# A nanobody against a bacterial polyketide cyclase family protein

The nanobody covered a mixed surface on its target, a bacterial polyketide cyclase/dehydrase/lipid transport protein. Strands supplied a patch of hydrophobic side chains, a helix presented a tryptophan among charged residues, and loops offered exposed backbone for hydrogen bonding.

Target sequence: MATHEARTLQISIQRSWRDVYDYASIPENLPEWASGLTSALQRSGDEWLADSPAGKLRLRFAPPNKLGVLDHWVITETGEKVYIPLRVVANGENSEVTFTLFRLPGMDDEKFTADAAWVMRDLQKLKDVLEVQLIE

Starting nanobody: EVQLVESGGGLVQPGGSLTLSCAASGFTFSTQPMAWYRQAPGKKRELVAGILEYGLESYMDSVKGRFTISRDNAKNSVYLQMNSLRAEDTAVYYCAAIPDQKTKKLYWGQGTLVTVSS

A model of the two together, with the target as the first chain:
Amino acid sequence: MATHEARTLQISIQRSWRDVYDYASIPENLPEWASGLTSALQRSGDEWLADSPAGKLRLRFAPPNKLGVLDHWVITETGEKVYIPLRVVANGENSEVTFTLFRLPGMDDEKFTADAAWVMRDLQKLKDVLEVQLIE
Amino acid sequence: EVQLVESGGGLVQPGGSLTLSCAASGFTFSTQPMAWYRQAPGKKRELVAGILEYGLESYMDSVKGRFTISRDNAKNSVYLQMNSLRAEDTAVYYCAAIPDQKTKKLYWGQGTLVTVSS
Repeated sequence: MATHEARTLQISIQRSWRDVYDYASIPENLPEWASGLTSALQRSGDEWLADSPAGKLRLRFAPPNKLGVLDHWVITETGEKVYIPLRVVANGENSEVTFTLFRLPGMDDEKFTADAAWVMRDLQKLKDVLEVQLIE
Repeated sequence: EVQLVESGGGLVQPGGSLTLSCAASGFTFSTQPMAWYRQAPGKKRELVAGILEYGLESYMDSVKGRFTISRDNAKNSVYLQMNSLRAEDTAVYYCAAIPDQKTKKLYWGQGTLVTVSS
């Protein structure tokens, strides 16, 4: 068993990739566009703490970079960890944001499709937040 | 008209098993975190288990290995399989969700009572 089925999910945002990166790379902004959090993020050393319906979460973010890497990790109280491979690149004067979604062990087609829909809702919210700043 | 309806509670002996069910309606179920909480008499409501985005599952330490959370998006339902039950698992069990991501407020149902005693 070498690899898992994967889907690339993406959305175009009508802001420069630097604008997108500068907003999305700030951990405190995550609750404004990502679903599943019930509190603001609180810094704890090199990690961030947040509340969710399923308890407290620890989050780690990729270090600041000039490559559009927005990767982060979500870790539960019991140590279960998920990798969020999130990237932004230039698309002309604007941006393309991409997420690679993997089918985890035990996921049937319905659950995999539901996760994809969940990610796309978050990406749409990110787009909405960033593009609202263009209105008046 | 968000509704979360728990069922499946009852009286069970120590070492026994129960399956709790939660039927959800009035919101988009398939893209929501879902969780089970419980409240024993005189205690605060506490998280038991949750399903998050990306297939992530969370369990409180005292139930890990004994309880399993699962969901069935076709039936808009979440389940809690409880095995090897102990007296300290006695509580009212609640299903929880965030029906509106803008408010981020937890909602829960009326609860279902689980009593573990000889």

All structures and binding outcomes here were computed predictions, not measurements. Numbering runs sequentially along each chain, without an antibody scheme, and residues belong to the binder unless marked as the target's. Each trial was built on, and compared with, the best design so far, called the incumbent.

## 1. L52→T/E53→R

L52→T/E53→R was a predicted loss for binding. In CDR2, L52 had rested on target A54, while E53 had packed against and hydrogen-bonded to target W118, close to the like charge of target D122. Reversing that charge might seem attractive, but the variant could not be placed reliably, and neither substitution could be blamed separately.

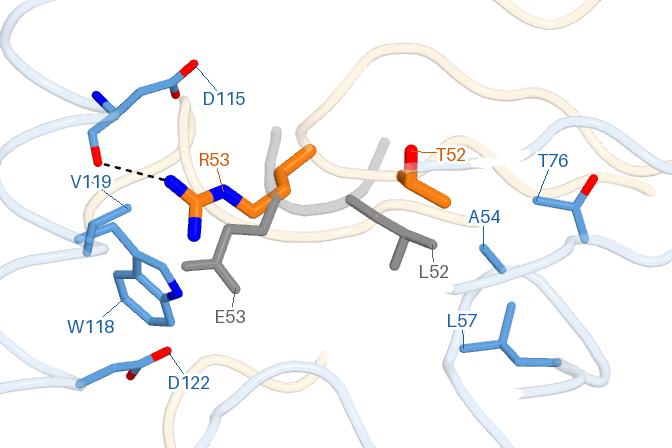
L52→T/E53→R, with old side chains in gray, new ones in orange and target residues, including A54, W118 and D122, in blue. In every panel, a dashed line is a polar contact in that particular model; the text goes by what most predictions agree on, which may be fewer bonds.

## 2. Q32→F

For Q32→F, the computed verdict was destabilizing for binding. This CDR1 glutamine had only grazed target W118 and R121. Phenylalanine left the binding geometry uncertain, and such faint original contacts did not explain the loss.

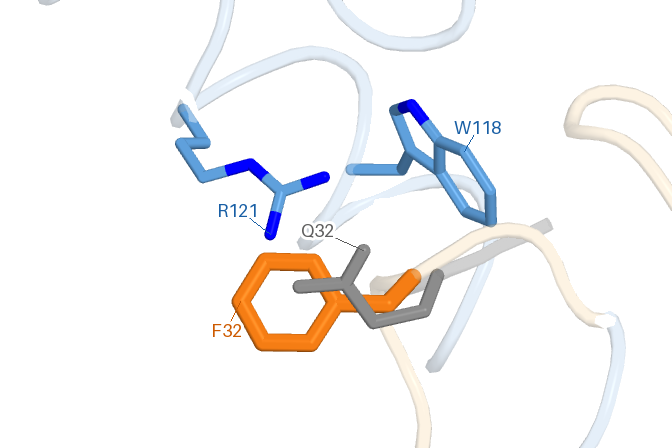
Q32→F beside target W118 and R121.

## 3. Y54→L/G55→L/L56→I

The Y54→L/G55→L/L56→I variant brought no predicted gain or loss, so the incumbent stayed. Within CDR2, L54 kept target V82 and F99, exchanged target I84 and V119 for D115, and hydrogen-bonded to that aspartate through its own backbone. L55 reached target M107 and K111, while I56 held target V82 but lost target T76 and E80. The gains and losses may have cancelled.

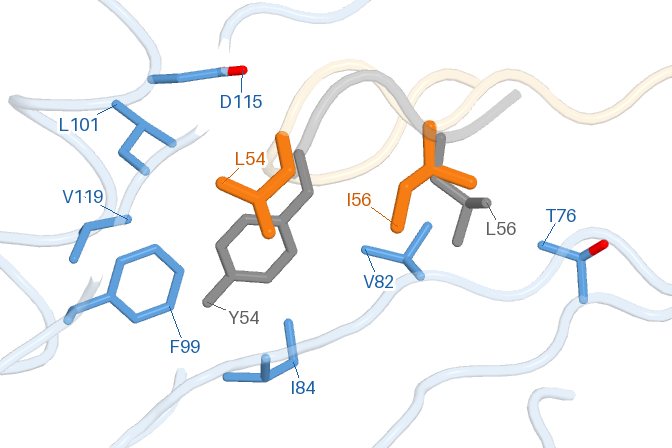
Y54→L/L56→I among target T76, V82, I84, F99 and D115.

## 4. S58→R/I98→L/K104→L

S58→R/I98→L/K104→L was a loss for modelled binding. S58 in CDR2 had hydrogen-bonded to the backbone of target A54. In CDR3, I98 had covered target T38 and P53, and K104 had lain against target P31 and T38, bonding to the proline's backbone. A leucine side chain cannot make that bond, but without a dependable complex the cause remained open.

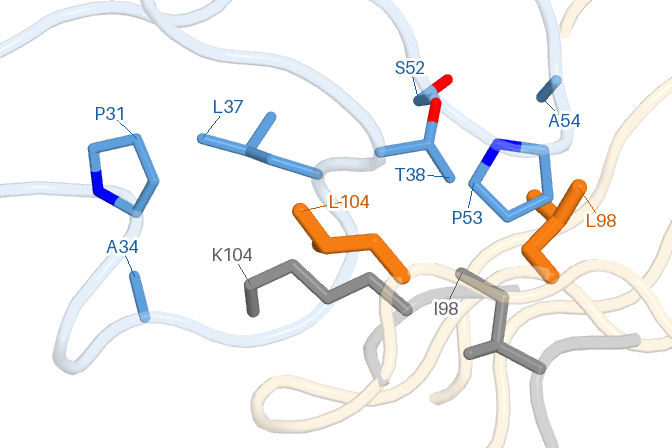
I98→L/K104→L laid onto the incumbent's pose, near target P31, T38 and P53.

## 5. L52→T

L52→T alone was predicted to destabilize binding. No convincing complex emerged once the leucine against target A54 became shorter and more polar, suggesting that its hydrophobic reach mattered. Because this substitution sufficed for a loss, trial 1 said little about arginine at position 53.

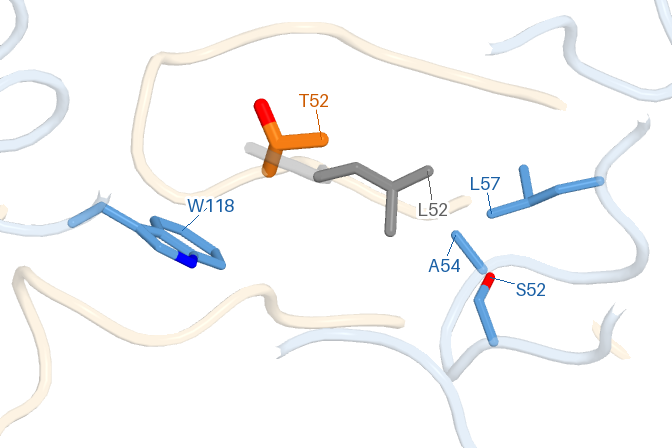
L52→T superimposed on the incumbent's pose, with target A54, L57 and W118.

## 6. L56→T

The L56→T variant was dropped, as it was expected to bind worse. L56 had stretched across target strand residues T76, E80 and V82. The variant had no trustworthy placement, but threonine was plausibly too small and polar to cover that patch.

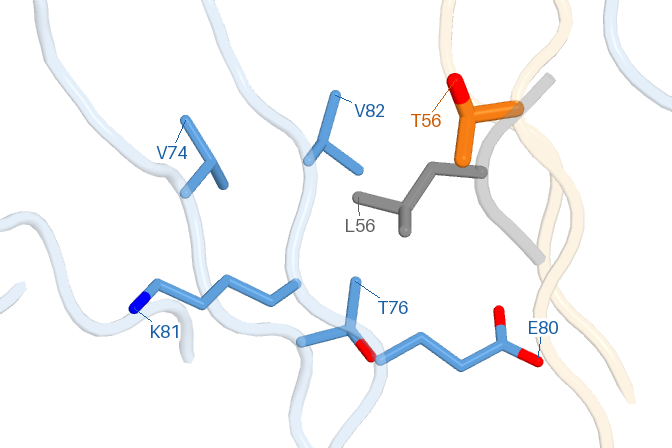
L56→T against target T76, E80 and V82.

## 7. E57→T

E57→T was a computed loss for binding. E57 in CDR2 had used its backbone to hydrogen-bond to target E80. Threonine retains those atoms, so that contact did not explain why the variant lacked a well-defined complex. Its branched side chain may have favored another loop shape.

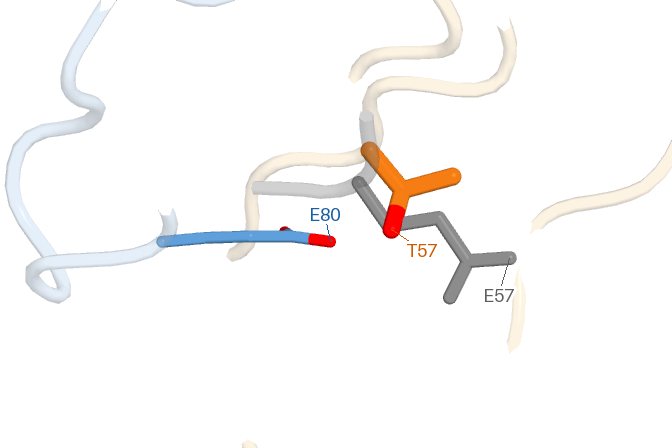
E57→T next to target E80.

## 8. G55→P

For G55→P, the prediction was neutral for binding, and glycine stayed. G55 had brushed target L104, M107 and D115, whereas proline sat against the leucine and the binder shifted. T31 gained target S35, and Y54 gained target D115 and W118. However, that tryptophan lost its packing with P33 and its hydrogen bond with E53, which also moved away from target D122. The exchange appeared roughly even.

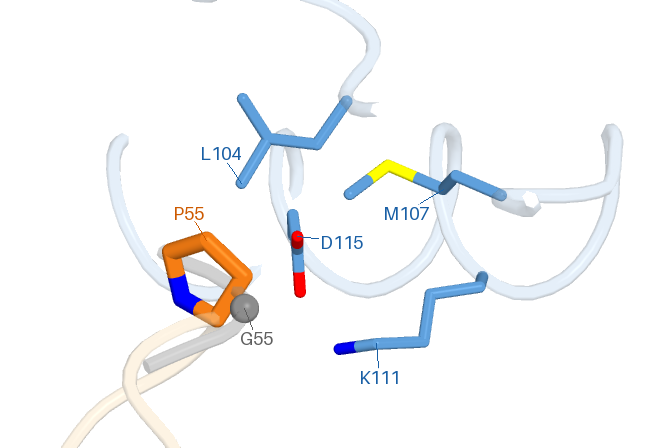
G55→P near target L104, M107 and D115.

## 9. T31→H

The T31→H variant was a keeper, predicted to bind better, and became the incumbent. In CDR1, histidine preserved the packing on target W118 and R121 and a hydrogen bond to the arginine, while adding target A117. Its backbone bond moved from target R121 to W118. Broader coverage of the helix apparently outweighed the hydrogen bonds lost between E53 and target W118 and between S58 and target A54.

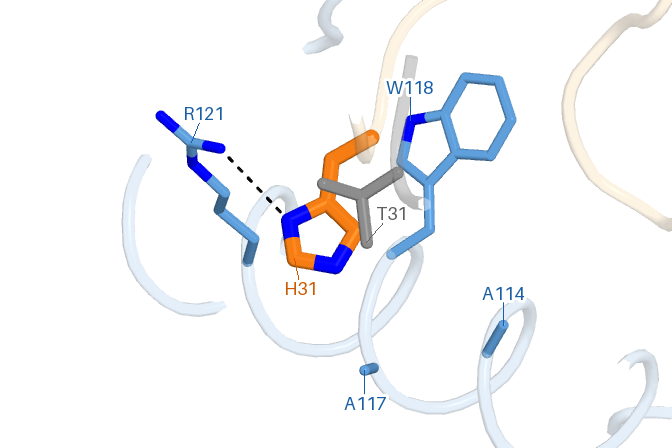
T31→H beside target A117, W118 and R121.

## 10. E53→F/Y59→W

E53→F/Y59→W was a predicted gain for binding and was carried forward. F53 removed a negative charge near target D122, kept target W118 and reached target G36, L57 and V74. Y59 had scarcely met target T78 and E80, whereas W59 bonded to the glutamate through its own backbone. Nearby, Y54 left target V82, packed on target W118 and hydrogen-bonded to target D122. A nonpolar ring probably suited this largely hydrophobic site better than an acid, although neither substitution was tested alone.

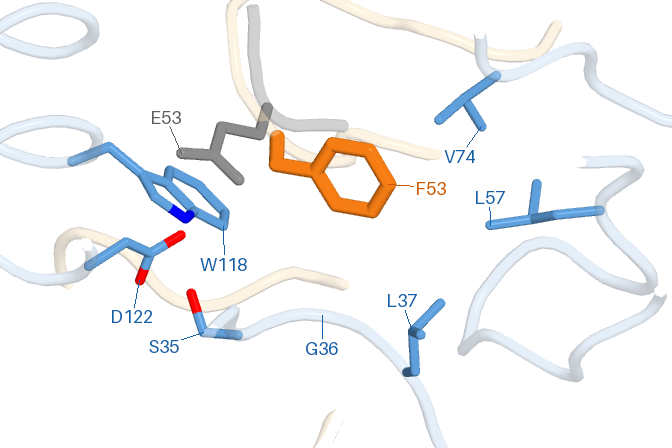
E53→F among target G36, L57, V74, W118 and D122.

## 11. L52→F/L56→I/S58→V

For L52→F/L56→I/S58→V, the modelled effect was destabilizing for binding. F52 extended beyond target A54 to L57, V74 and T76, but F53 lost target L57 and V74, suggesting that the rings competed for space. I56 gave up target V74, T76 and K81 while gaining target L104. Valine also removed the hydrogen bond that S58 by then made to target T78. Any of these could have contributed.

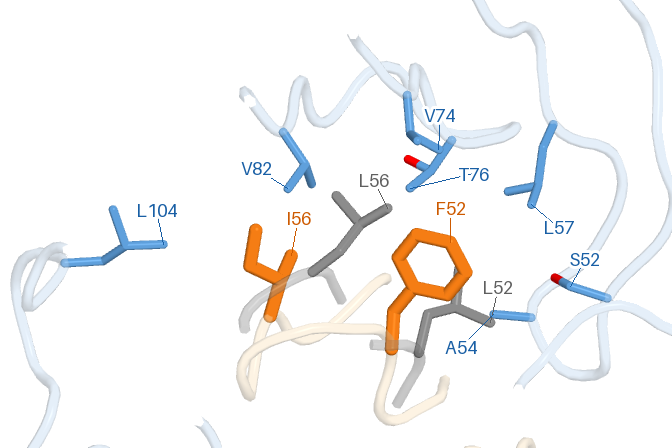
L52→F/L56→I with target A54, L57, V74, V82 and L104.

## 12. P33→V

The P33→V variant was kept, with better predicted binding. This CDR1 valine retained target G36 and P53 but lost target W118. Elsewhere, H31 traded its backbone bond to target R121 for packing, L52 reached target L57, S58 lost its bond to target T78, and I98 left target G36. These contacts offered no clear explanation, though releasing proline's backbone constraint may have helped the loop settle.

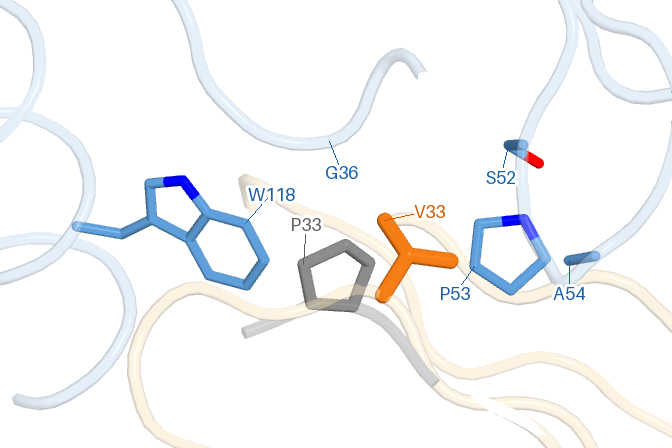
P33→V near target G36, P53 and W118.

## 13. G55→D

G55→D was a loss for predicted binding. Aspartate formed a salt bridge with target K111, but glycine's backbone bond to target D115 disappeared and the binder moved. V33 gained target A54 and W118, while A35 lost target A54 and F53 lost target G36 and L57. The charge pair apparently did not repay the disruption.

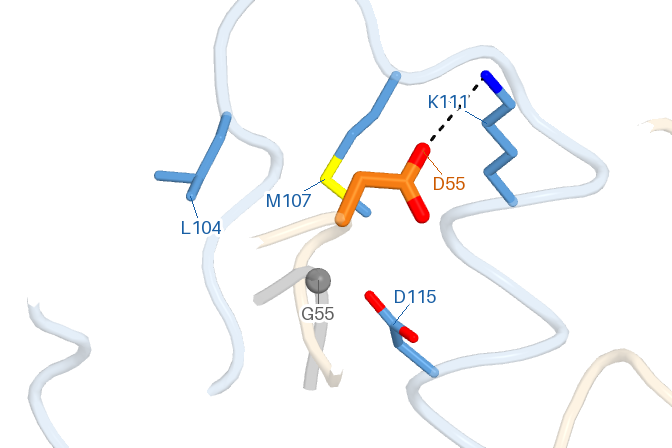
G55→D beside target K111 and D115.

## 14. H31→Y/Y54→V/L56→Y

H31→Y/Y54→V/L56→Y was computed to stabilize binding and became the incumbent. Y31 kept target W118 and R121, added target A117 and made a backbone bond to the tryptophan. The smaller V54 touched target F99 and L101, giving up target I84, W118 and V119 and the bond to target D122. Y56 lay on target V82 and L104, covering less of the strands than leucine had.

F53 now occupied target I84, F99, W118 and V119, and framework Y37 gained a bond to the backbone of target G55. Shrinking residue 54 may have made room for F53, but the credit belonged to the substitutions as a set.

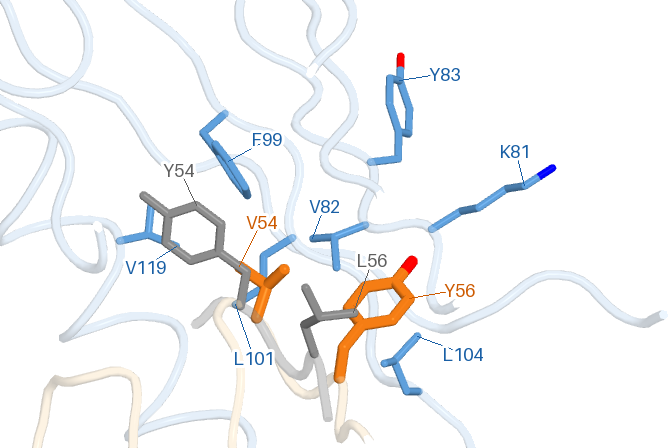
Y54→V/L56→Y among target V82, F99, L101 and L104.

## 15. F53→L/S58→G

The F53→L/S58→G variant was dropped for weaker predicted binding. Leucine met target V74 in place of the hydrophobic cluster that phenylalanine had filled. G58, like serine, made little contact, and W59 lost its backbone bond to target E80. Poorer filling, a looser loop or both could have been responsible.

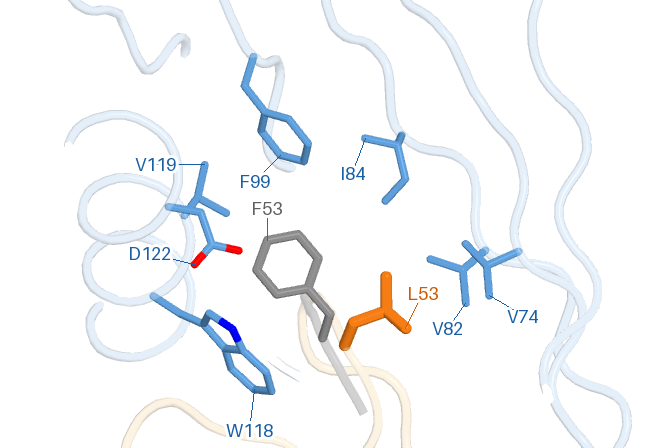
F53→L with target V74, I84, F99, W118 and V119.

## 16. A35→I/V54→T/Q101→S

A35→I/V54→T/Q101→S was a large predicted loss for binding. A35 in CDR1 had fitted against target A54, and V54 against target F99 and L101. Q101 in CDR3 had touched target S35 and bonded to the backbone of target G36. With no reliable complex, crowding at 35, a hydroxyl in nonpolar surroundings at 54 and insufficient reach at 101 all remained possible causes.

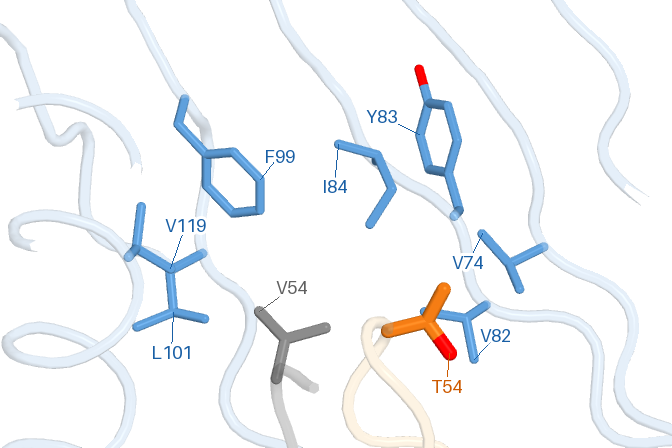
V54→T overlaid on the incumbent's pose, near target V82, F99 and L101.

## 17. S58→K

For S58→K, the computed verdict was strongly destabilizing for binding. Serine had only skimmed target A54, T78 and E80. Lysine pressed against the alanine, and the binder shifted. Although I51 and L52 gained packing, A35 left target A54, and the hydrogen bonds from Y31 to target W118 and from Y37 to target G55 broke. The long side chain seemingly could not fit without unseating other positions.

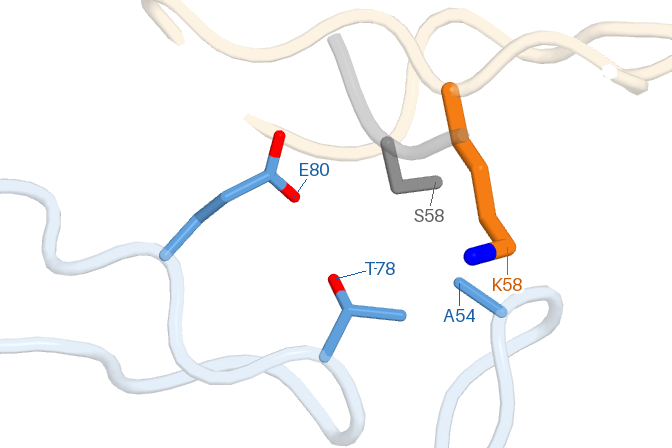
S58→K near target A54, T78 and E80.

## 18. S58→V

The S58→V variant was discarded, with worse modelled binding. Valine gained packing on target T76, but W59 lost its backbone bond to target E80. That bond had also vanished in the variant containing G58, suggesting that serine supported the local backbone geometry.

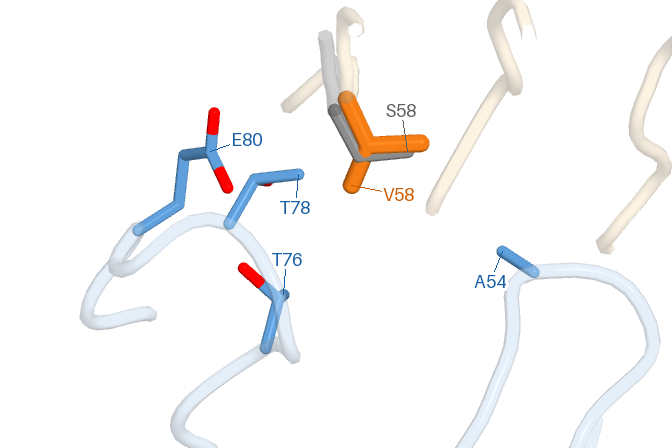
S58→V beside target A54, T76, T78 and E80.

## What this target wants from a binder

The best design came from trial 14 and was predicted to bind far better than the start. It carried T31→Y/P33→V/E53→F/Y54→V/L56→Y/Y59→W.

Final nanobody: EVQLVESGGGLVQPGGSLTLSCAASGFTFSYQVMAWYRQAPGKKRELVAGILFVGYESWMDSVKGRFTISRDNAKNSVYLQMNSLRAEDTAVYYCAAIPDQKTKKLYWGQGTLVTVSS

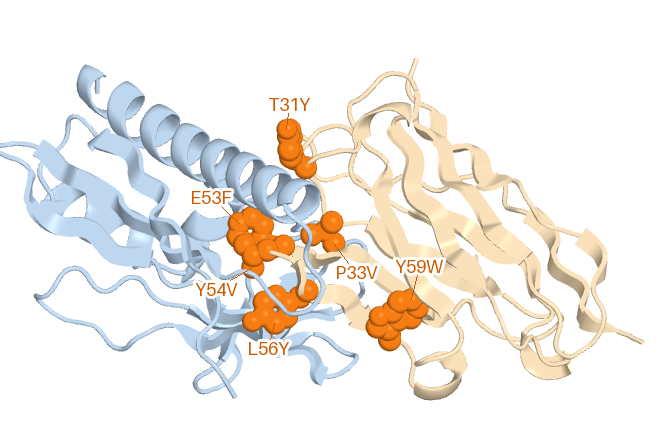
The final complex, with the target in pale blue, the binder in pale orange and side chains differing from the start as orange spheres.

The predictions favored a hydrophobic CDR2, with phenylalanine at 53 against target I84, F99, W118 and V119, a compact valine at 54, and a large side chain at 56 over target V82. In CDR1 they favored an aromatic ring at 31 along the target helix and valine at 33 against target G36 and P53.

Hydrogen bonds involving backbone surrounded this core. Y37, Q101 and K104 offered polar groups to the target's main chain, while the backbones of G55 and W59 engaged target D115 and E80. Nonpolar I98 and L106 covered target T38 and P53, and A35 and L47 met target A54, although none of these packing residues was tested alone.

The predictions argued against threonine at 52, 56 or 57, phenylalanine at 32, aspartate at 55, and replacing serine at 58, especially with lysine. They gave little reason to pursue a new salt bridge or packing contact without checking how the rest of the interface responded.